Binder mutations at the surface of a DUF1877 protein

A C-terminal asparagine sits in the binding site of the target, a DUF1877 domain-containing protein from Flavobacteriaceae. The site also takes in several aromatic side chains, an acidic helix and the N-terminal loop. All structures and binding outcomes described here come from a computational model, and none has been measured.

Target sequence: MNLGIVCELYRLPDFEIEELKKLKIDDAEEYLDEKFAWVDSEYHKQNDTVFSMDKGWGITRFLIQQCDNSPNKILAKLNERFIKSDDVKLINKELELIGIEDLKNTYDQEKLIENHVYHAKYEVNWDYINNWHLKLYKSGFKKASELNNGIAINYN

Starting minibinder, 63 residues: NSVEYYIEDGILYVTLRSSETGEVYEMEFNIEDLIRYFRVDSEESLQRRIERFLKFLMRRYLR

Predicted structure:
């Protein structure tokens, strides 16, 4: 079984993000685990708040960021733990412009390795990236944007 | 259900066992990756974070 650190994205209101930022990182992450983690959480079942990237997230995130044409490189914020609703809206606009062919065109394994991208040496599955990661980034940020929500990014 | 773990040569080794199904899951995680993505800043903090991570793994794989 090819296991690794999982990345999950949680949709939540800005006021909750502001409270979490006041906490020590361990306490904030424990709160996120208890309330939001996993696709089986009761909160997620009722509110549709979890976008699990599961495995291979490092390659996808880096490729998306390489396609960033925004003036301030807003997609760099995908590396942050908390993204407020204003930035979610900007990220959503950039994600709308990116397709699978854009990601394929920028792929360079040596560049991924030089940048210490998580699991950079692993074989790339373009159907997995297109049909899961890219689709979920797009749908998750679109929904968060429409609801004026932020995004928290959690690793396990 | 049970979890066994140890760290050797920079690798966290984890074994999960389901008492219900008898299924066994064996996993390896690079400690440097854990420190990087869990944003751990001390050895005490790493120990606590690993313990929380093991609870997550049990929740994910054991019922």
């Amino acid at each position: 079984m090819n296991l690794g650190i999982v990345c999950e994205l949680y949709r939540l209101p800005d006021f909750e993000i502001e409270e979490l930022k006041k906490l020590k990182i361990d306490d904030a992450e424990e709160y996120l685990d208890e309330k939001f983690a996993w696709v089986d959480s009761e909160y997620h079942k009722q509110n549709d708040t979890v976008f699990s990237m599961d495995k291979g997230w490092g390659i996808t995130r880096f490729l998306i960021q390489q396609c960033d044409n925004s003036p301030n490189k807003i997609l760099a914020k995908l590396n942050e733990r908390f993204i407020k609703s204003d930035d979610v809206k900007l990220i959503n606009k950039e994600l709308e412009l990116i397709g699978i062919e854009d990601l394929k065109n920028t792929y360079d394994q040596e560049k991924l390795i030089e940048n210490h991208v998580y699991h950079a040496k692993y074989e790339v599955n373009w159907d997995y990236i297109n049909n899961w990661h890219l689709k979920l980034y797009k749908s998750g940020f679109k929904k968060a944007s429409e609801l004026n929500n932020g995004i928290a990014i959690n690793y396990n | 259900n049970s979890v066994e773990y140890y760290i050797e040569d920079g690798i966290l080794y984890v074994t999960l066992r389901s008492s219900e199904t008898g299924e066994v899951y064996e996993m390896e995680f690079n400690i440097e990756d854990l420190i990087r993505y869990f944003r751990v800043d001390s050895e005490e903090s790493l120990q606590r974070r690993i313990e929380r991570f093991l609870k997550f793994l049990m929740r994910r794989y054991l019922r």

The binder meets the target with strand 3, helices 1 and 2, and the loop between those helices. Each mutant is made from the baseline, the best design so far, and compared with it. Target residues are identified as such, and all others belong to the binder.

1. Y37N/L46F/M58I is predicted to destabilize the complex severely. In the baseline, Y37 on helix 1 lies against target I5, W57, Y118 and Y155, while L46 and M58 on helix 2 make no consistent contact. The mutant cannot be placed reliably. Loss of the aromatic ring is a plausible cause, though it is not isolated.

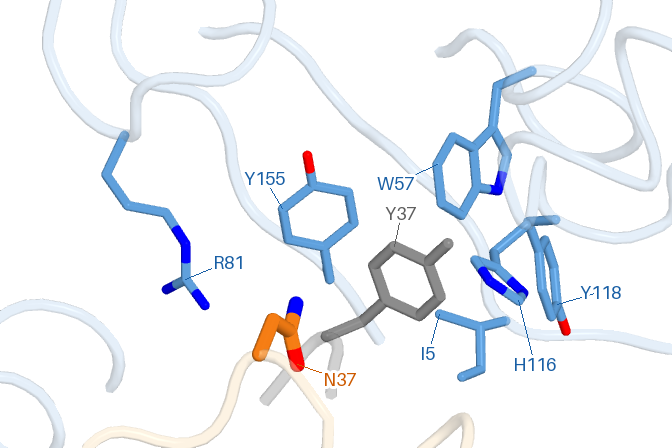
Y37N overlaid on the baseline pose near target I5, W57, Y118 and Y155, with the old side chain gray, the new one orange and target residues blue. Throughout, dashed lines are the polar contacts of just the one model drawn; only those that persist from model to model count as bonds in the text.

2. E26N/R39P/F56Y is far less likely to bind, by the model. Beforehand, E26 on strand 3 grazes target L3, loop residue R39 contacts target N79 and R81, and F56 on helix 2 rests on target W38 and N156. No dependable pose remains. Proline may distort the loop, but the mutations are not separated here.

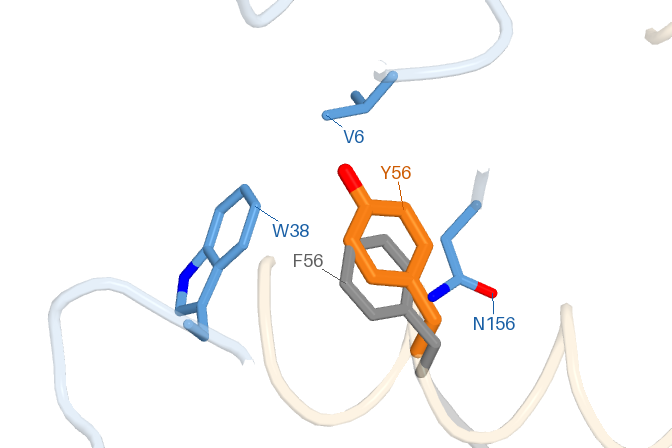
F56Y overlaid on the baseline pose, with target V6, W38 and N156.

3. R39Q is expected to enhance affinity. Arginine hydrogen-bonds to the backbone of target N79 but brings its positive charge close to target R81. Glutamine gives up that bond and still lies against the target arginine, which suggests that relief of repulsion outweighs the loss. R39Q enters the baseline.

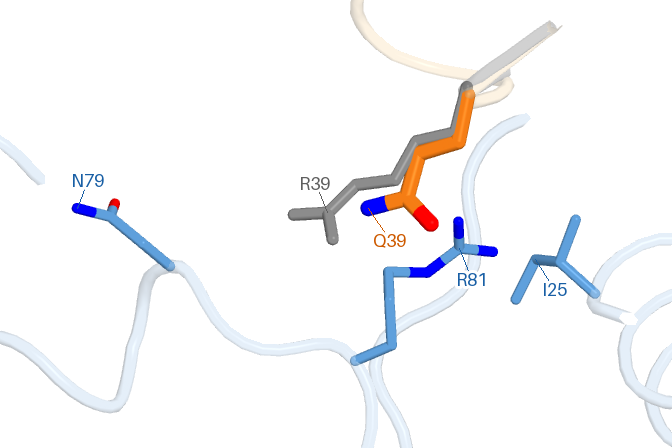
R39Q with target I25, N79 and R81.

4. With Y37Q/F38K, predicted binding is much weaker. Y37 fills the hydrophobic patch around target W57, and its helix 1 neighbor F38 covers target Y155 and N156. With both rings gone, the model finds no convincing arrangement. Flexible polar side chains probably cover this surface poorly.

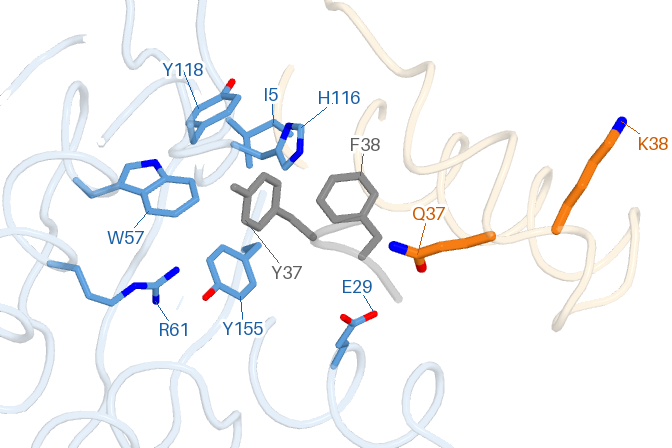
Y37Q/F38K overlaid on the baseline pose, with target I5, W57, Y118 and Y155.

5. E28W/F38R is expected to reduce affinity sharply. E28 on strand 3 has no regular partner, so suspicion falls on replacing the ring against target Y155 and N156 with a charged group that is costly to bury. The mutant's placement is too uncertain to confirm this.

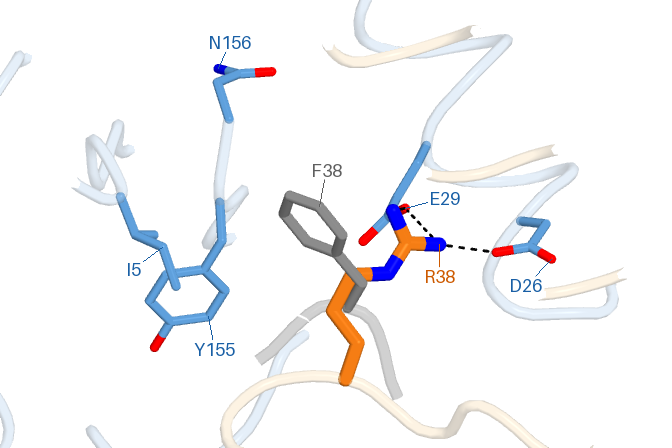
F38R with target I5, E29, Y155 and N156.

6. F38N/Q39D is predicted to destabilize the complex greatly. It removes the same ring, along with the glutamine beside target R81, and leaves no credible pose. Aspartate could in principle pair with that arginine, but any such benefit appears insufficient when position 38 is small and polar.

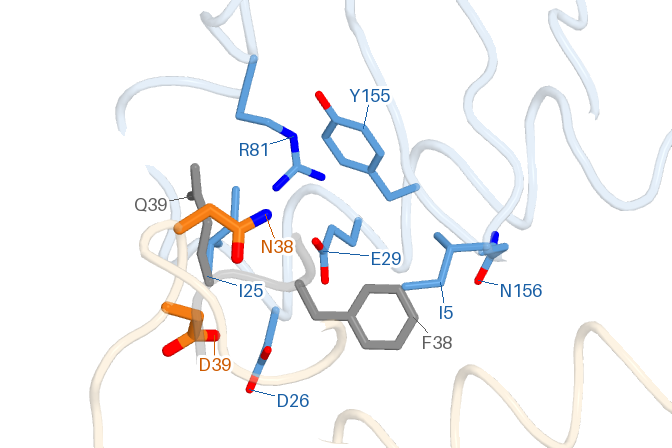
F38N/Q39D overlaid on the baseline pose, with target R81, Y155 and N156.

7. For R52Q/F56V, predicted binding is weaker. R52 on helix 2 forms salt bridges with target E29 and D33, whereas glutamine merely touches target E30. V56 keeps target N156 but falls short of target W38. Elsewhere, R60 loses its salt bridge to target D54, R48 trades target D26 for D27 and E30, and S45 gains a hydrogen bond to target D26. Either the lost charge or the lost ring could account for the decline.

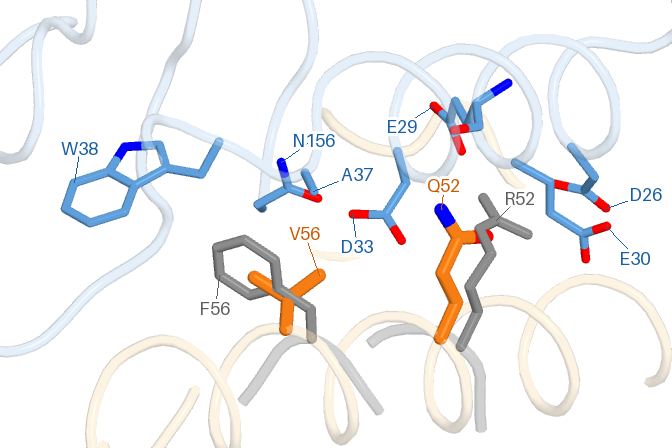
R52Q/F56V with target E29, E30, D33, W38 and N156.

8. R59W makes the design much less likely to bind, by the model. R59 on helix 2 leans on target W38, and the tryptophan mutant has no well-defined pose. The mutation is unfavorable on this baseline, for reasons the contacts do not reveal.

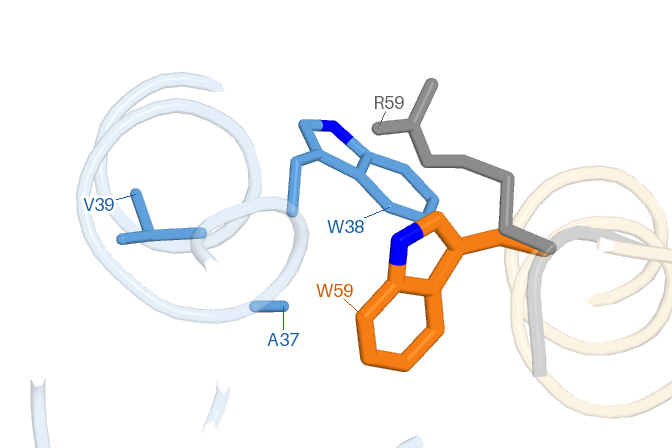
R59W overlaid on the baseline pose, with target A37, W38 and V39.

9. F29Y/F56Y is predicted to stabilize the complex. Each ring gains a hydroxyl. Y29 on strand 3 stays against target G4, while Y56 retains target N156 but, in this structure, not target W38. R52 adds a salt bridge to target D26. Tyrosine may suit these partly polar surroundings, although neither mutation can be credited alone. Both join the baseline.

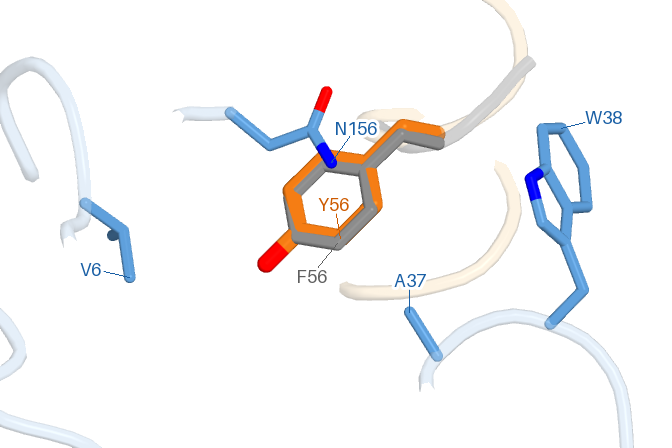
F56Y with target V6, A37, W38 and N156.

10. With N30S/S45A/R59W, predicted binding is stronger. Position 30 on strand 3 and position 45 on helix 2 lack consistent contacts before and after. W59 spreads over target A37 as well as W38, so its broad ring may improve packing. Given mutant 8, however, any benefit seems to depend on the new tyrosines or on N30S/S45A. All three mutations are carried forward.

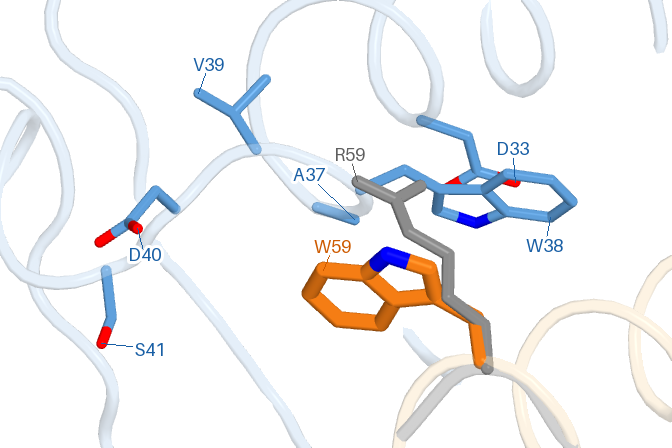
R59W with target D33, A37, W38 and V39.

11. R48Y is expected to reduce affinity greatly. R48 on helix 2 pairs with target D26 in the starting design, but has no persistent partner in this baseline, and neither does tyrosine. The binder nevertheless shifts, and W59 leaves target A37. Direct contacts do not explain this, though longer-range attraction to the acidic helix may matter.

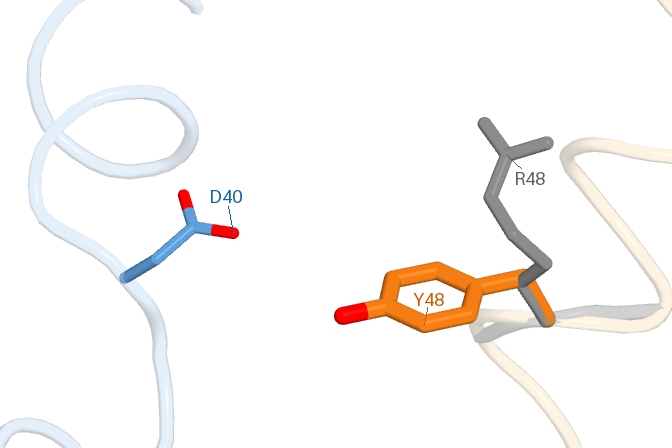
R48Y with target D40, the baseline binder overlaid on the mutant pose.

12. R36E/Y56D is predicted to destabilize the complex substantially. On helix 1, glutamate forfeits the hydrogen bond from R36 to the backbone of target H116. Y56 contacts target W38 and N156 in this baseline, whereas aspartate keeps only the latter and approaches the like charge of target D33. W59 slips off target A37, and R60 moves from target D54 to target V6 and N156. Both new carboxylates plausibly contribute.

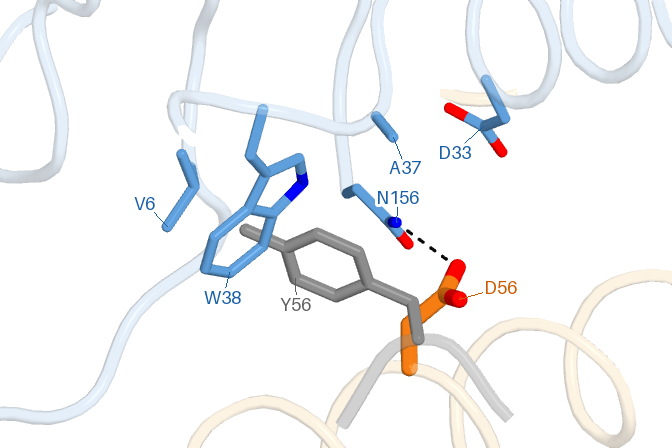
Y56D with target D33, W38 and N156.

13. By the model, E26Q/L34N/F38L is far less likely to bind. E26 only skims target M1, but on helix 1 L34 sits against target I5 and F38 against target Y155. The mutant has no reliable placement, probably because the hydrophobic face of that helix is eroded.

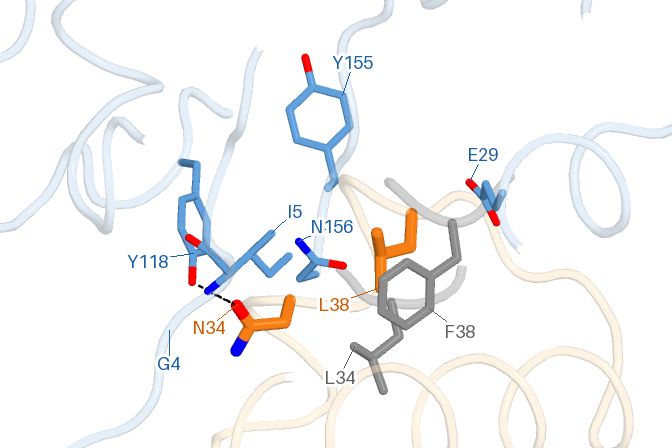
L34N/F38L with target G4, I5, Y118 and Y155.

14. E26N/V40P leaves predicted binding about the same. Position 26 still brushes target M1, and loop position 40 engages nothing consistently as either residue. Y25 gains contact with target M1, while Q39 loses target R81. Both mutated positions appear peripheral, and the baseline is retained.

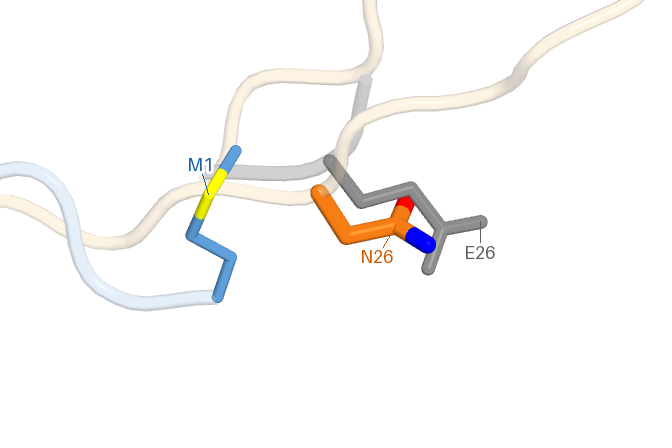
E26N with target M1.

15. R49M is expected to reduce affinity severely. From helix 2, R49 forms a salt bridge with target E29 and hydrogen-bonds to target N156 and the backbone of target Y155. Methionine is also long but has no charge or side-chain hydrogen-bond donor, and no trustworthy pose results. This single mutation points to R49 as a polar anchor.

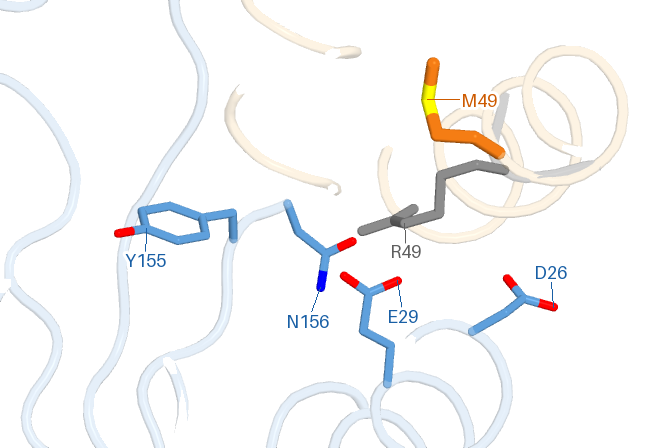
R49M overlaid on the baseline pose, with target D26, E29, Y155 and N156.

16. E26N/L46F is expected to leave affinity essentially unchanged. N26 grazes target M1 and N2, and F46, like leucine, has no steady partner. R48 regains its salt bridge to target D26 as W59 loses target A37. The baseline stands, and the tolerance of L46F makes it a less likely culprit in mutant 1.

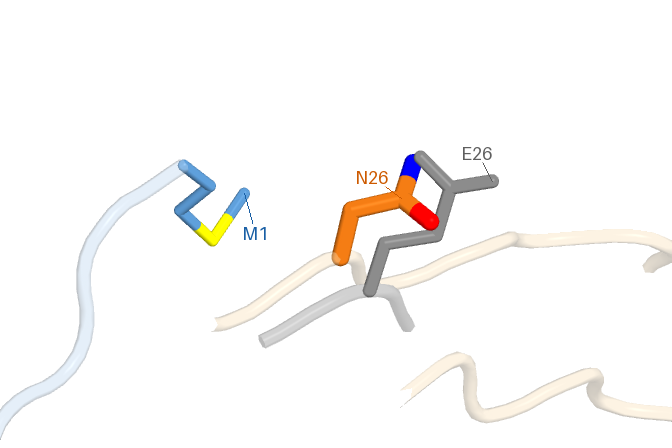
E26N beside target M1.

17. For R49K/R60K, predicted binding is much weaker. K60 on helix 2 preserves the salt bridge to target D54. K49 pairs with target D26 and E29 but lacks arginine's hydrogen bonds to target Y155 and N156. Other contacts rearrange: R52 loses target D26 and E30 and W59 loses target A37, while E26, R48 and R52 find new partners. Charge alone appears insufficient at position 49, although R60K may share the blame.

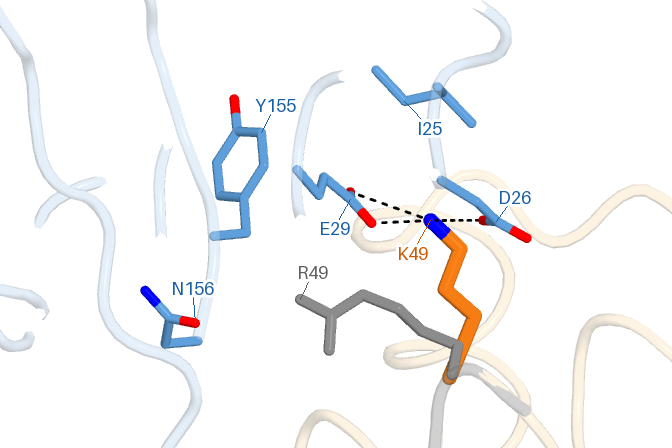
R49K with target D26, E29, Y155 and N156.

18. E26R/E28D/F38L is predicted to destabilize the complex markedly. R26 remains marginal, D28 gains packing and hydrogen bonds along the target's N-terminal loop, and L38 touches target I5 as well as Y155. Yet Y37 exchanges its packing against target Y155 for hydrogen bonds to the target backbone, R36 releases target H116, and Q39 leaves target R81. Leucine may seat helix 1 less well than phenylalanine, but the strand mutations could also be responsible.

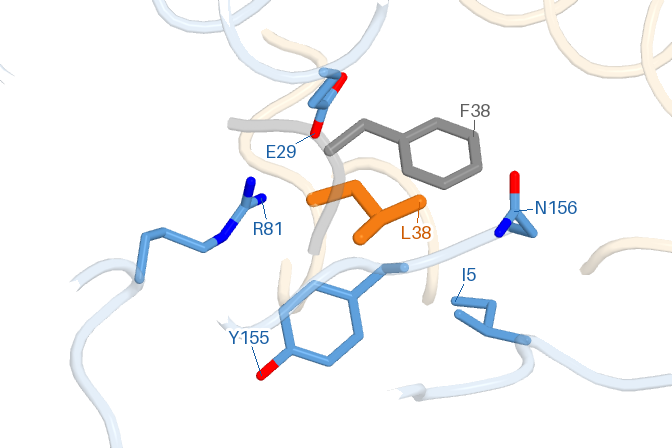
F38L with target I5, R81, Y155 and N156.

19. E26N is about as likely to bind as the baseline, by the model. A glancing contact with target M1 disappears, consistent with a position at the rim of the interface, and the mutation is not kept. Together with mutant 9, this points to R39P as the likeliest liability in mutant 2.

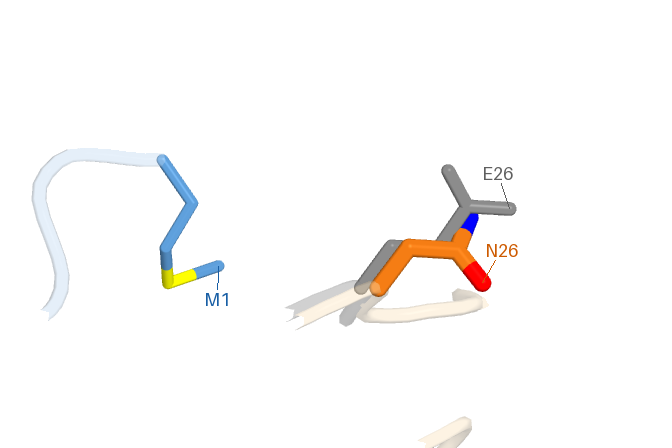
E26N shown with target M1.

The best design is mutant 10, which carries F29Y/N30S/R39Q/S45A/F56Y/R59W relative to the start. Its predicted binding is far stronger than that of the starting design, and its interface is modelled with confidence.

Final sequence: NSVEYYIEDGILYVTLRSSETGEVYEMEYSIEDLIRYFQVDSEEALQRRIERFLKYLMWRYLR

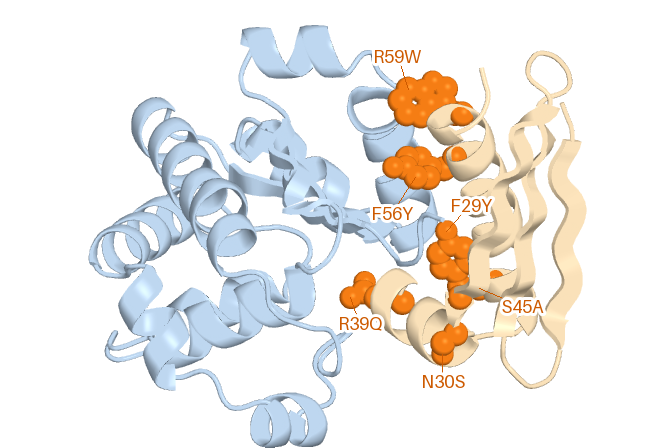
The whole final complex, with the target pale blue, the binder pale orange and side chains that differ from the start as orange spheres.

On helix 1, the predictions favor a hydrophobic, aromatic face: L34 against target I5, Y37 among target W57, Y118 and Y155, and F38 against target Y155. Every mutant altering this face has much weaker predicted binding, even with leucine at 38, although each carries more than one mutation. Alongside it, R36 supplies a hydrogen bond to the backbone of target H116, and neutral glutamine at 39 is preferred to arginine beside target R81.

On helix 2, the predictions favor arginines facing the target's acids. The clearest case is R49, which links target E29 to the target's C-terminal residues. R52 pairs with target D26, E29 and D33, and R60 with target D54, while R48 is preferred to tyrosine even without a steady contact. An aromatic ring suits position 56, over target W38 and N156, with tyrosine favored jointly there and at 29 against target G4. Tryptophan at 59 is favored only in the company of those tyrosines and N30S/S45A.

The predictions leave room for asparagine at 26, proline at 40 and phenylalanine at 46. They argue against replacing the hydrophobic face of helix 1 with polar side chains or changing R49 and, less conclusively, against proline at 39 and acidic residues at 36 or 56.